# Notebook: redesigning a nanobody against a small zinc finger protein

Target, small CPxCG-related zinc finger protein from Halogranum (possibly one domain of it): MKVKYRVTNPESPEPDYEAVETVPCCQECLDAWERETFTFEAGVDLDTDESVAIVCVRAYERTDEGEFESALPMYYCPFCGTGILCVEVDD

Starting design, a nanobody, with residues counted straight along the chain: QVQLVETGGGLVQPGGSLRLSCTASGFTLPVFSTTWYRQAPGKQRELVAVIFYSGGRTNYTDSVRGRFTISRDNTKNMVYLQMNSLKPEDTAVYYCNVNLGDSWGQGTQVTVSS

All structures here are modelled, and whether a mutation strengthens, weakens or preserves binding is judged by computation, not by measurement.

## Ser54Asp and Leu100Asn

Versus the parent, here the starting design, the variant with Ser54Asp and Leu100Asn is probably the weaker binder. Residue 54 sits in the binder's CDR2 loop and residue 100 in CDR3. The first mutation swaps a small neutral side chain for an acid; the second swaps a greasy one for a polar one. Neither the parent nor the variant has a pose that can be trusted, so no contact explains the loss, and the two mutations can't be separated. The parent stays as it is.

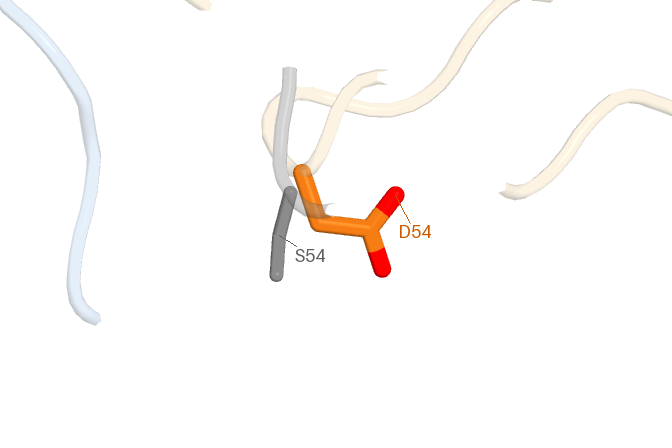
Close-up of Ser54Asp, with the old binder laid onto the new pose, the old side chain in gray and the new one in orange; no target residue, which would be blue, is close enough to be drawn. Each close-up shows one of several predicted models, with close polar atoms joined by dashes; the description keeps to bonds found in a majority of the models.

## Phe52Ser

Evaluated: Phe52Ser, in CDR2. This binder is predicted to bind more weakly than the parent. The mutation trades a large aromatic ring for a small hydroxyl-bearing side chain. The models are again too uncertain to say what Phe52 touches, but the likely cost is buried hydrophobic surface, which serine is too small to replace. Phe52 is retained.

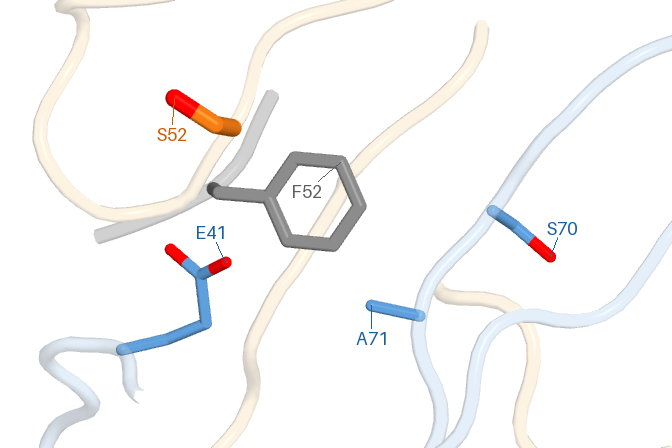
Close-up of Phe52Ser with the target's Glu41, Ser70 and Ala71.

## Gly55Asp

Binding verdict, Gly55Asp in the binder: worsened, by prediction. Position 55 lies in CDR2, where glycine offers no side chain at all, and aspartate adds a negative charge. Without a dependable pose, no specific clash can be named. The target is rich in acidic residues, though, so a new acid on the binder plausibly meets repulsion. The parent keeps Gly55.

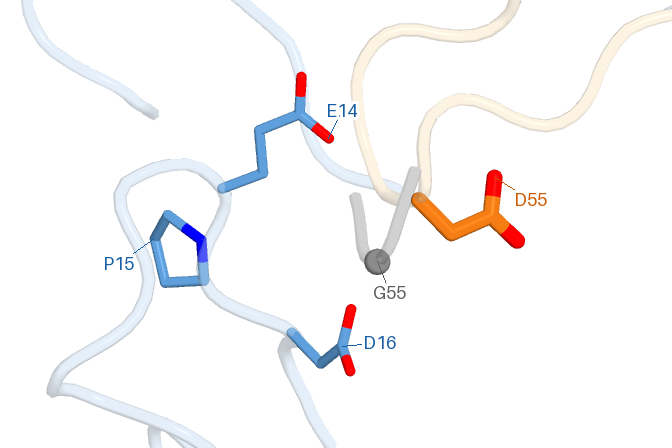
Close-up of Gly55Asp with the target's Glu14, Pro15 and Asp16.

## Ser54Asp and Gly56Asn

Versus the parent, the variant with Ser54Asp and Gly56Asn is probably an equally good binder. Both positions are in CDR2; one gains an acid, the other a polar amide. In the variant's model neither Asp54 nor Asn56 holds a lasting contact with the target, which fits a result that hardly moves. Whether one mutation helps while the other hurts can't be told from the pair. With no gain predicted, neither is carried forward.

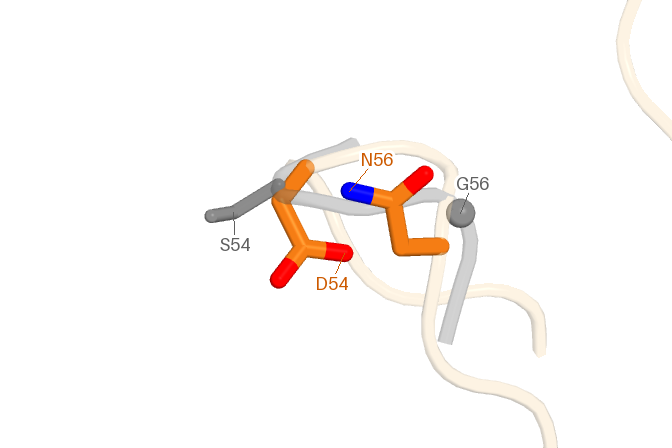
Close-up of Ser54Asp and Gly56Asn, with the old binder laid onto the new pose; no target residue is close enough to be drawn.

## Leu29Tyr, Gly55Arg and Gly56Asn

Evaluated: Leu29Tyr in CDR1, with Gly55Arg and Gly56Asn in CDR2. This binder is predicted to bind about as strongly as the parent. The set adds an aromatic ring with a hydroxyl, a positive charge and a polar amide, so there is plenty of new chemistry and little net effect. The poses remain unreliable before and after, and the contacts can't show whether the mutations are individually neutral or offset one another. The parent is unchanged.

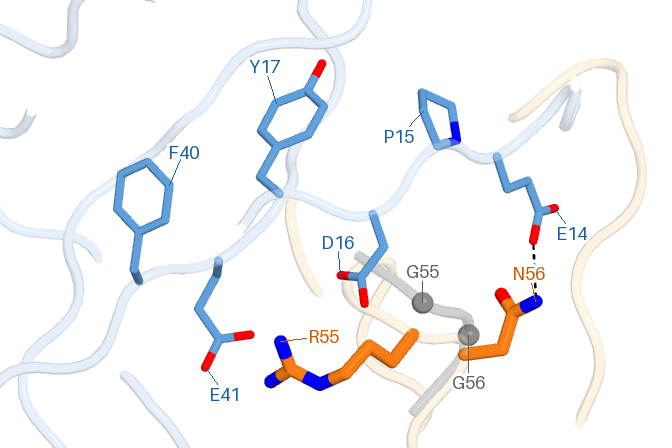
Close-up of Gly55Arg and Gly56Asn with the target's Glu14, Pro15, Asp16, Tyr17, Phe40 and Glu41.

## Phe32Glu

Binding verdict, Phe32Glu in the binder: worsened, as modelled. Residue 32 is in CDR1. The mutation replaces a hydrophobic ring with a negatively charged side chain. No trustworthy contact is available for either version, but losing an aromatic surface and presenting an acid to an acidic target are both plausible penalties. Phe32 stays.

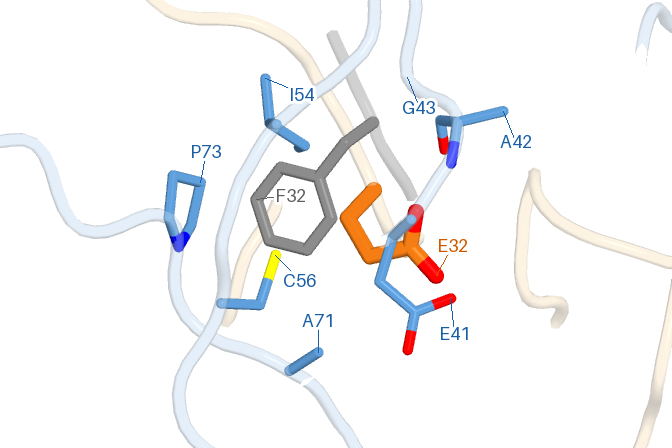
Close-up of Phe32Glu with the target's Glu41, Ala42, Gly43, Ile54, Cys56, Ala71 and Pro73.

## Arg57Asn

Versus the parent, the Arg57Asn variant is probably the weaker binder. Arginine 57, in CDR2, carries a positive charge; asparagine is shorter and neutral. The pose is too uncertain to assign Arg57 a partner at this stage. Still, giving up a positive charge against a target with so many acids is a reasonable explanation for the drop. Arg57 is kept.

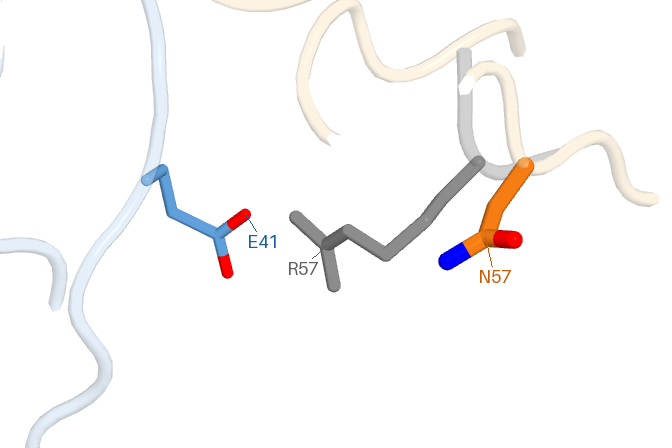
Close-up of Arg57Asn with the target's Glu41.

## Ser54Gln

Evaluated: Ser54Gln, in CDR2. This binder is predicted to bind more weakly than the parent. Glutamine is longer than serine and remains uncharged, so the change is mostly one of size and reach. Neither model places residue 54 with any certainty, and the contacts leave the loss unexplained. Ser54 remains in the parent.

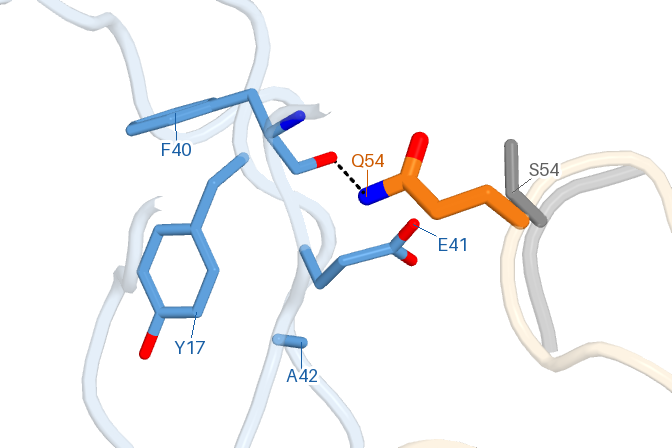
Close-up of Ser54Gln, with the old binder laid onto the new pose, and the target's Tyr17, Phe40, Glu41 and Ala42.

## Ser54Asp, Gly55Arg and Leu100Asn

Binding verdict, Ser54Asp, Gly55Arg and Leu100Asn together in the binder: worsened, by prediction. This design repeats the earlier Ser54Asp and Leu100Asn pair and adds a positive charge at position 55. The addition does not lift the design above the parent. With no dependable pose on either side, the contacts can't say which mutation is responsible. None is carried forward.

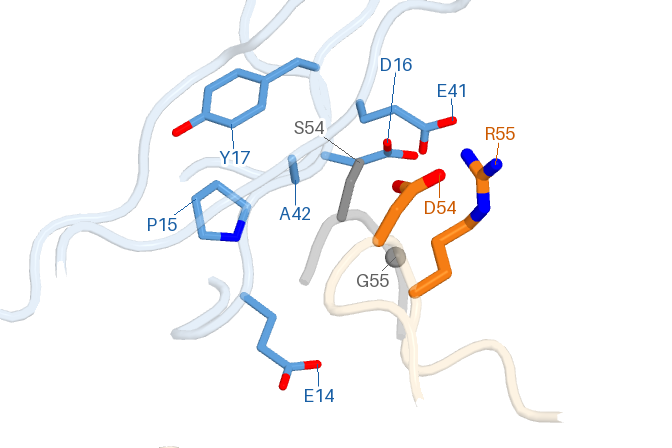
Close-up of Ser54Asp and Gly55Arg with the target's Glu14, Pro15, Asp16, Tyr17, Glu41 and Ala42.

## Leu29Tyr, Ser33Met and Gly56Asn

Versus the parent, the variant with Leu29Tyr, Ser33Met and Gly56Asn is probably the stronger binder. Positions 29 and 33 are in CDR1, and 56 is in CDR2. The parent offers no reliable contacts for comparison. In the new model, Asn56 hydrogen-bonds to the target's Glu14 and rests against it, Met33 only grazes the target's Ser70 and Ala71, and Tyr29 has no lasting contact.

Asn56 therefore has the clearest interaction, and a polar amide suits an acidic neighbour. Yet Gly56Asn also appears in two earlier sets that are predicted to be neutral, so the gain belongs to the three mutations jointly. All three are carried forward into the new parent.

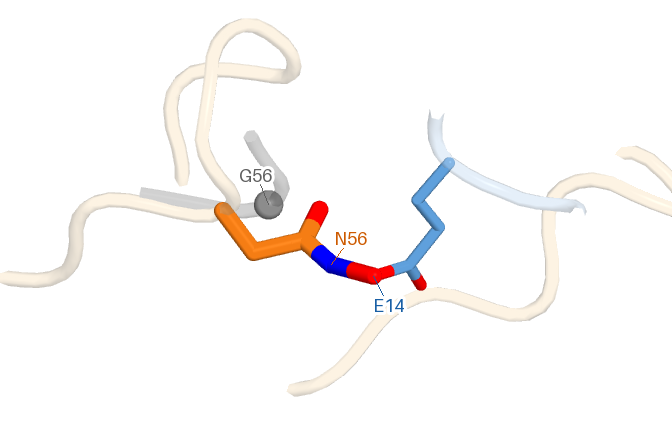
Close-up of Gly56Asn with the target's Glu14.

## Gly55Arg and Leu100Asn

Evaluated: Gly55Arg in CDR2 and Leu100Asn in CDR3. This binder is predicted to bind more strongly than the parent. In the parent, Gly55 makes only slight contact with the target's Asp16; Arg55 packs against that residue and forms a salt bridge with it. Opposite charges make this a natural match.

Residue 100 packs against the target's Leu72 both as leucine and as asparagine, so that contact survives the change in polarity. Elsewhere, the binder's Tyr37 gains packing against the target's Glu61. Arg55 has the more visible new interaction, but the pair is not split, so the credit is shared. Both mutations join the parent.

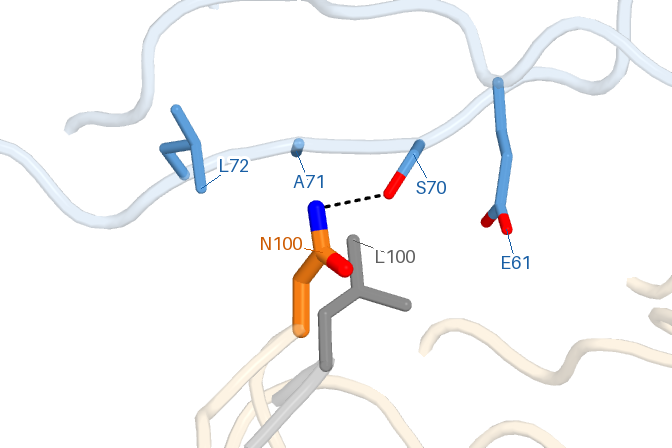
Close-up of Leu100Asn with the target's Glu61, Ser70, Ala71 and Leu72.

## Phe52Glu and Asn99Phe

Binding verdict, Phe52Glu and Asn99Phe in the binder: greatly worsened, by prediction. In the parent, Phe52 in CDR2 packs against the target's Ser70, while Asn99 in CDR3 lightly meets the target's Ala71 and Pro73. The variant has no pose firm enough to show what replaces these contacts. Exchanging an aromatic ring for an acid at position 52 probably contributes, in line with the weaker prediction for serine there, but Asn99Phe may also do harm. The parent keeps Phe52 and Asn99.

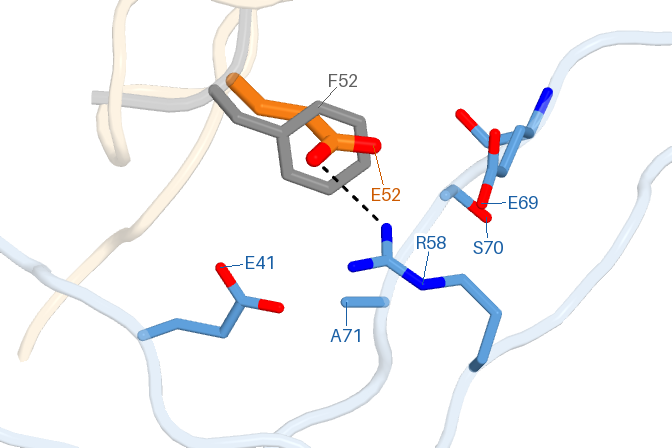
Close-up of Phe52Glu with the target's Glu41, Arg58, Glu69, Ser70 and Ala71.

## Met33Ser

Versus the parent, the Met33Ser variant is probably the weaker binder. This restores the starting residue at position 33 alone. In the parent, Met33 packs against the target's Ser70 and Ala71; Ser33 keeps no steady contact. The binder's Tyr37 also loses its packing against the target's Glu61.

There are gains elsewhere: the binder's Tyr53 packs against the target's Val44, and its Thr61 hydrogen-bonds to the target's Glu65. They evidently don't compensate in the prediction. Serine is probably too small and polar to replace methionine's hydrophobic contact. Met33 stays.

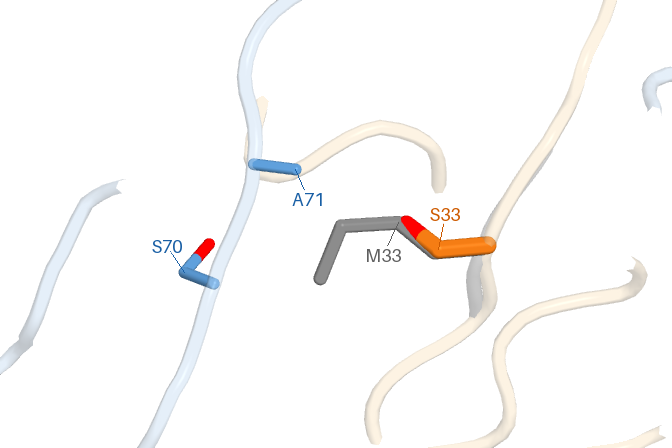
Close-up of Met33Ser with the target's Ser70 and Ala71.

## Met33Ala

Evaluated: Met33Ala, in CDR1. This binder is predicted to bind more weakly than the parent. Alanine is nonpolar, like methionine, but much shorter. The packing against the target's Ser70 and Ala71 disappears, as does that of the binder's Tyr37 against the target's Glu61. Since a nonpolar replacement also falls short, side-chain size appears to matter here, not just greasiness. Met33 is retained.

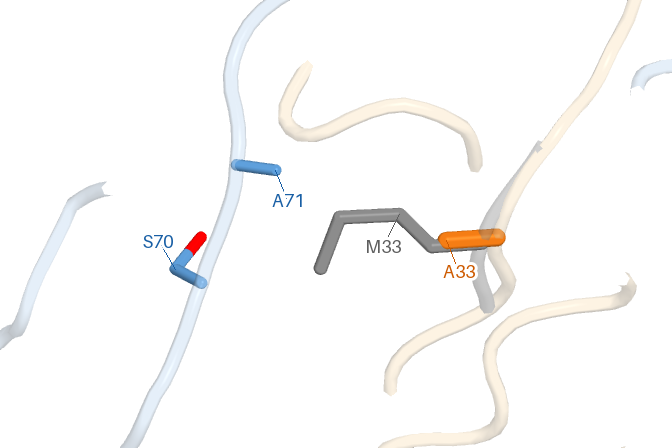
Close-up of Met33Ala with the target's Ser70 and Ala71.

## Ser54Asp alone

Binding verdict, Ser54Asp in the binder: greatly improved, by prediction. In the parent, Ser54 packs against the target's Ala42. Asp54 keeps that contact and also packs against the target's Glu41, although the two acids place like charges close together.

Elsewhere, the binder's Tyr29 gains packing against the target's Ile54 and Pro73 and a hydrogen bond to the backbone of the target's Val55, while Phe32 loses its packing against Glu41. Charge attraction to Glu41 can't explain the gain. The new Tyr29 contacts may, though the model doesn't show why Asp54 would bring them about. Asp54 is carried forward.

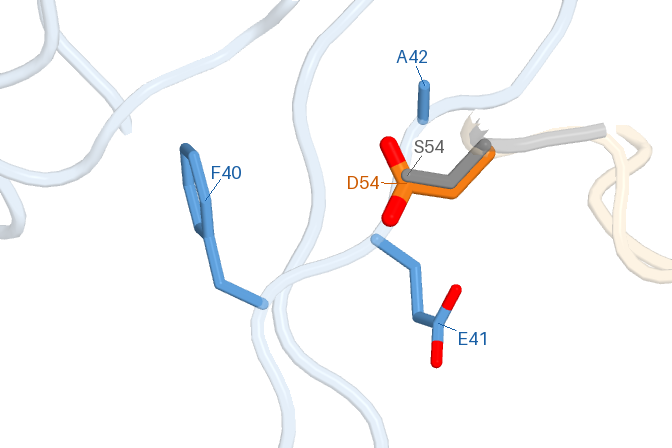
Close-up of Ser54Asp with the target's Phe40, Glu41 and Ala42.

## Met33Gly, Asn59Phe and Asn99Gly

Versus the parent, the variant with Met33Gly, Asn59Phe and Asn99Gly is probably a far weaker binder. In the parent, Met33 packs against the target's Ser70 and Ala71, Asn59 in CDR2 packs against the target's Phe68, and Asn99 in CDR3 has marginal contact with Ala71 and Pro73. The variant's pose is too uncertain to trace their fate. Removing the side chain at position 33 is a likely part of the loss, given the serine and alanine results, but the other two mutations can't be cleared or blamed. The parent is unchanged.

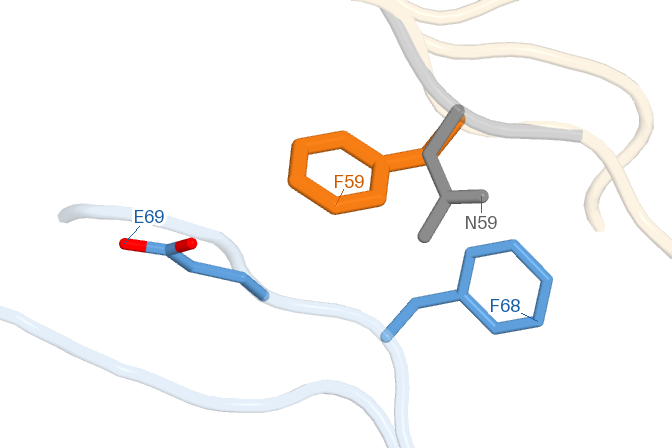
Close-up of Asn59Phe, with the variant laid onto the earlier design's pose, and the target's Phe68 and Glu69.

## Gly26Phe, Tyr29Asn and Asn59Lys

Evaluated: Gly26Phe and Tyr29Asn in CDR1, with Asn59Lys in CDR2. This binder is predicted to bind far more weakly than the parent. Tyr29 packs against the target's Ile54, Pro73, Met74 and Tyr75 and hydrogen-bonds to the backbone of Val55 and Met74. Asn29 keeps only Tyr75, through packing and a hydrogen bond. Gly26's slight contact with the target's Leu46 gives way to no steady contact for Phe26.

Lys59 still packs against the target's Phe68 and adds packing and a salt bridge with Glu69. Phe32 and Asn77 also gain packing, against Glu41 and Leu46, while Asp54 loses its packing against Glu41. The shrunken contact at position 29 probably matters, but the mutations come as a set. None is adopted.

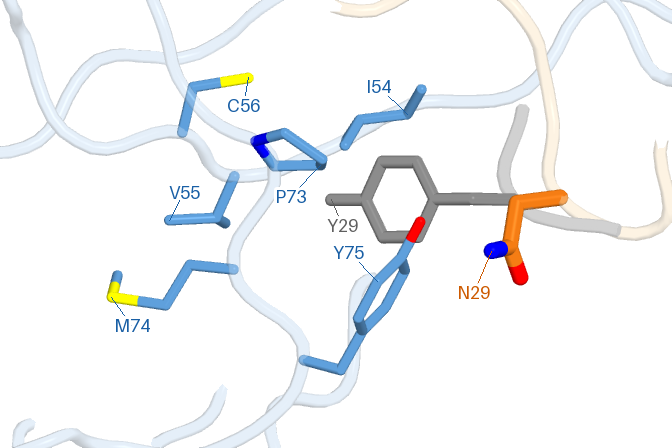
Close-up of Tyr29Asn with the target's Ile54, Val55, Cys56, Pro73, Met74 and Tyr75.

## The best design

The parent that stands at the end carries Leu29Tyr, Ser33Met, Ser54Asp, Gly55Arg, Gly56Asn and Leu100Asn. It is predicted to bind far more strongly than the starting design, and its modelled interface is moderately confident.

Final design: QVQLVETGGGLVQPGGSLRLSCTASGFTYPVFMTTWYRQAPGKQRELVAVIFYDRNRTNYTDSVRGRFTISRDNTKNMVYLQMNSLKPEDTAVYYCNVNNGDSWGQGTQVTVSS

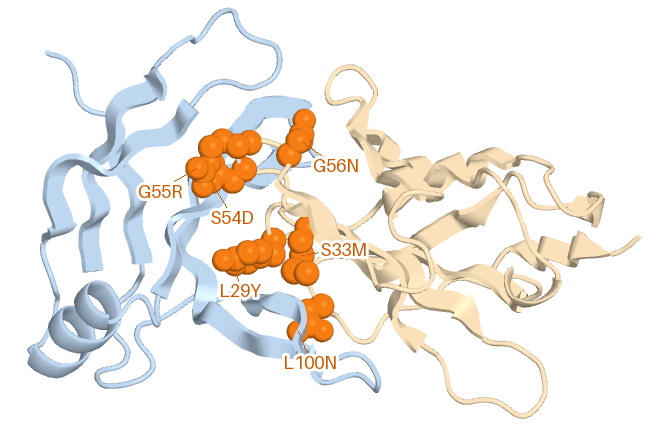
The whole final complex, with the target in pale blue, the binder in pale orange and the side chains that differ from the start as orange spheres.

## What this target wants from a binder

The predictions favor a hydrophobic CDR1. Position 33 has the firmest evidence: methionine outperforms both serine and alanine in single changes, so a long nonpolar side chain is preferred against the target's Ser70 and Ala71. Phenylalanine suits position 32, where it packs against Ile54, Cys56, Ala71 and Pro73 in the final model, and glutamate is disfavored. Tyrosine at 29 makes broad contacts, but its value is never isolated.

In CDR2, the predictions favor an aromatic ring at 52, next to the target's Glu69 and Ser70; serine there is weaker, and glutamate appears only in a much weaker pair. Positive charge at 57 is also favored, with Arg57 forming a salt bridge to Glu41 in the final model. Arginine at 55 pairs well with Asp16, but sets containing it range from weaker to stronger, so its benefit remains tentative. Asparagine at 56 can engage Glu14, with similar uncertainty.

Acids call for caution, not a blanket ban. Aspartate at 55 is disfavored, while aspartate at 54 is strongly favored in the later parent despite sitting near Glu41. The same mutation is in weaker or neutral sets on the starting design, so its value seems to depend on its surroundings.

Asparagine at 100 likewise depends on context. Replacements at 59 and 99 occur only in much weaker sets, which makes keeping asparagine at both the cautious choice. Above all, the predictions advise against trimming Met33, placing an acid at 32 or 55, or giving up Phe52 or Arg57.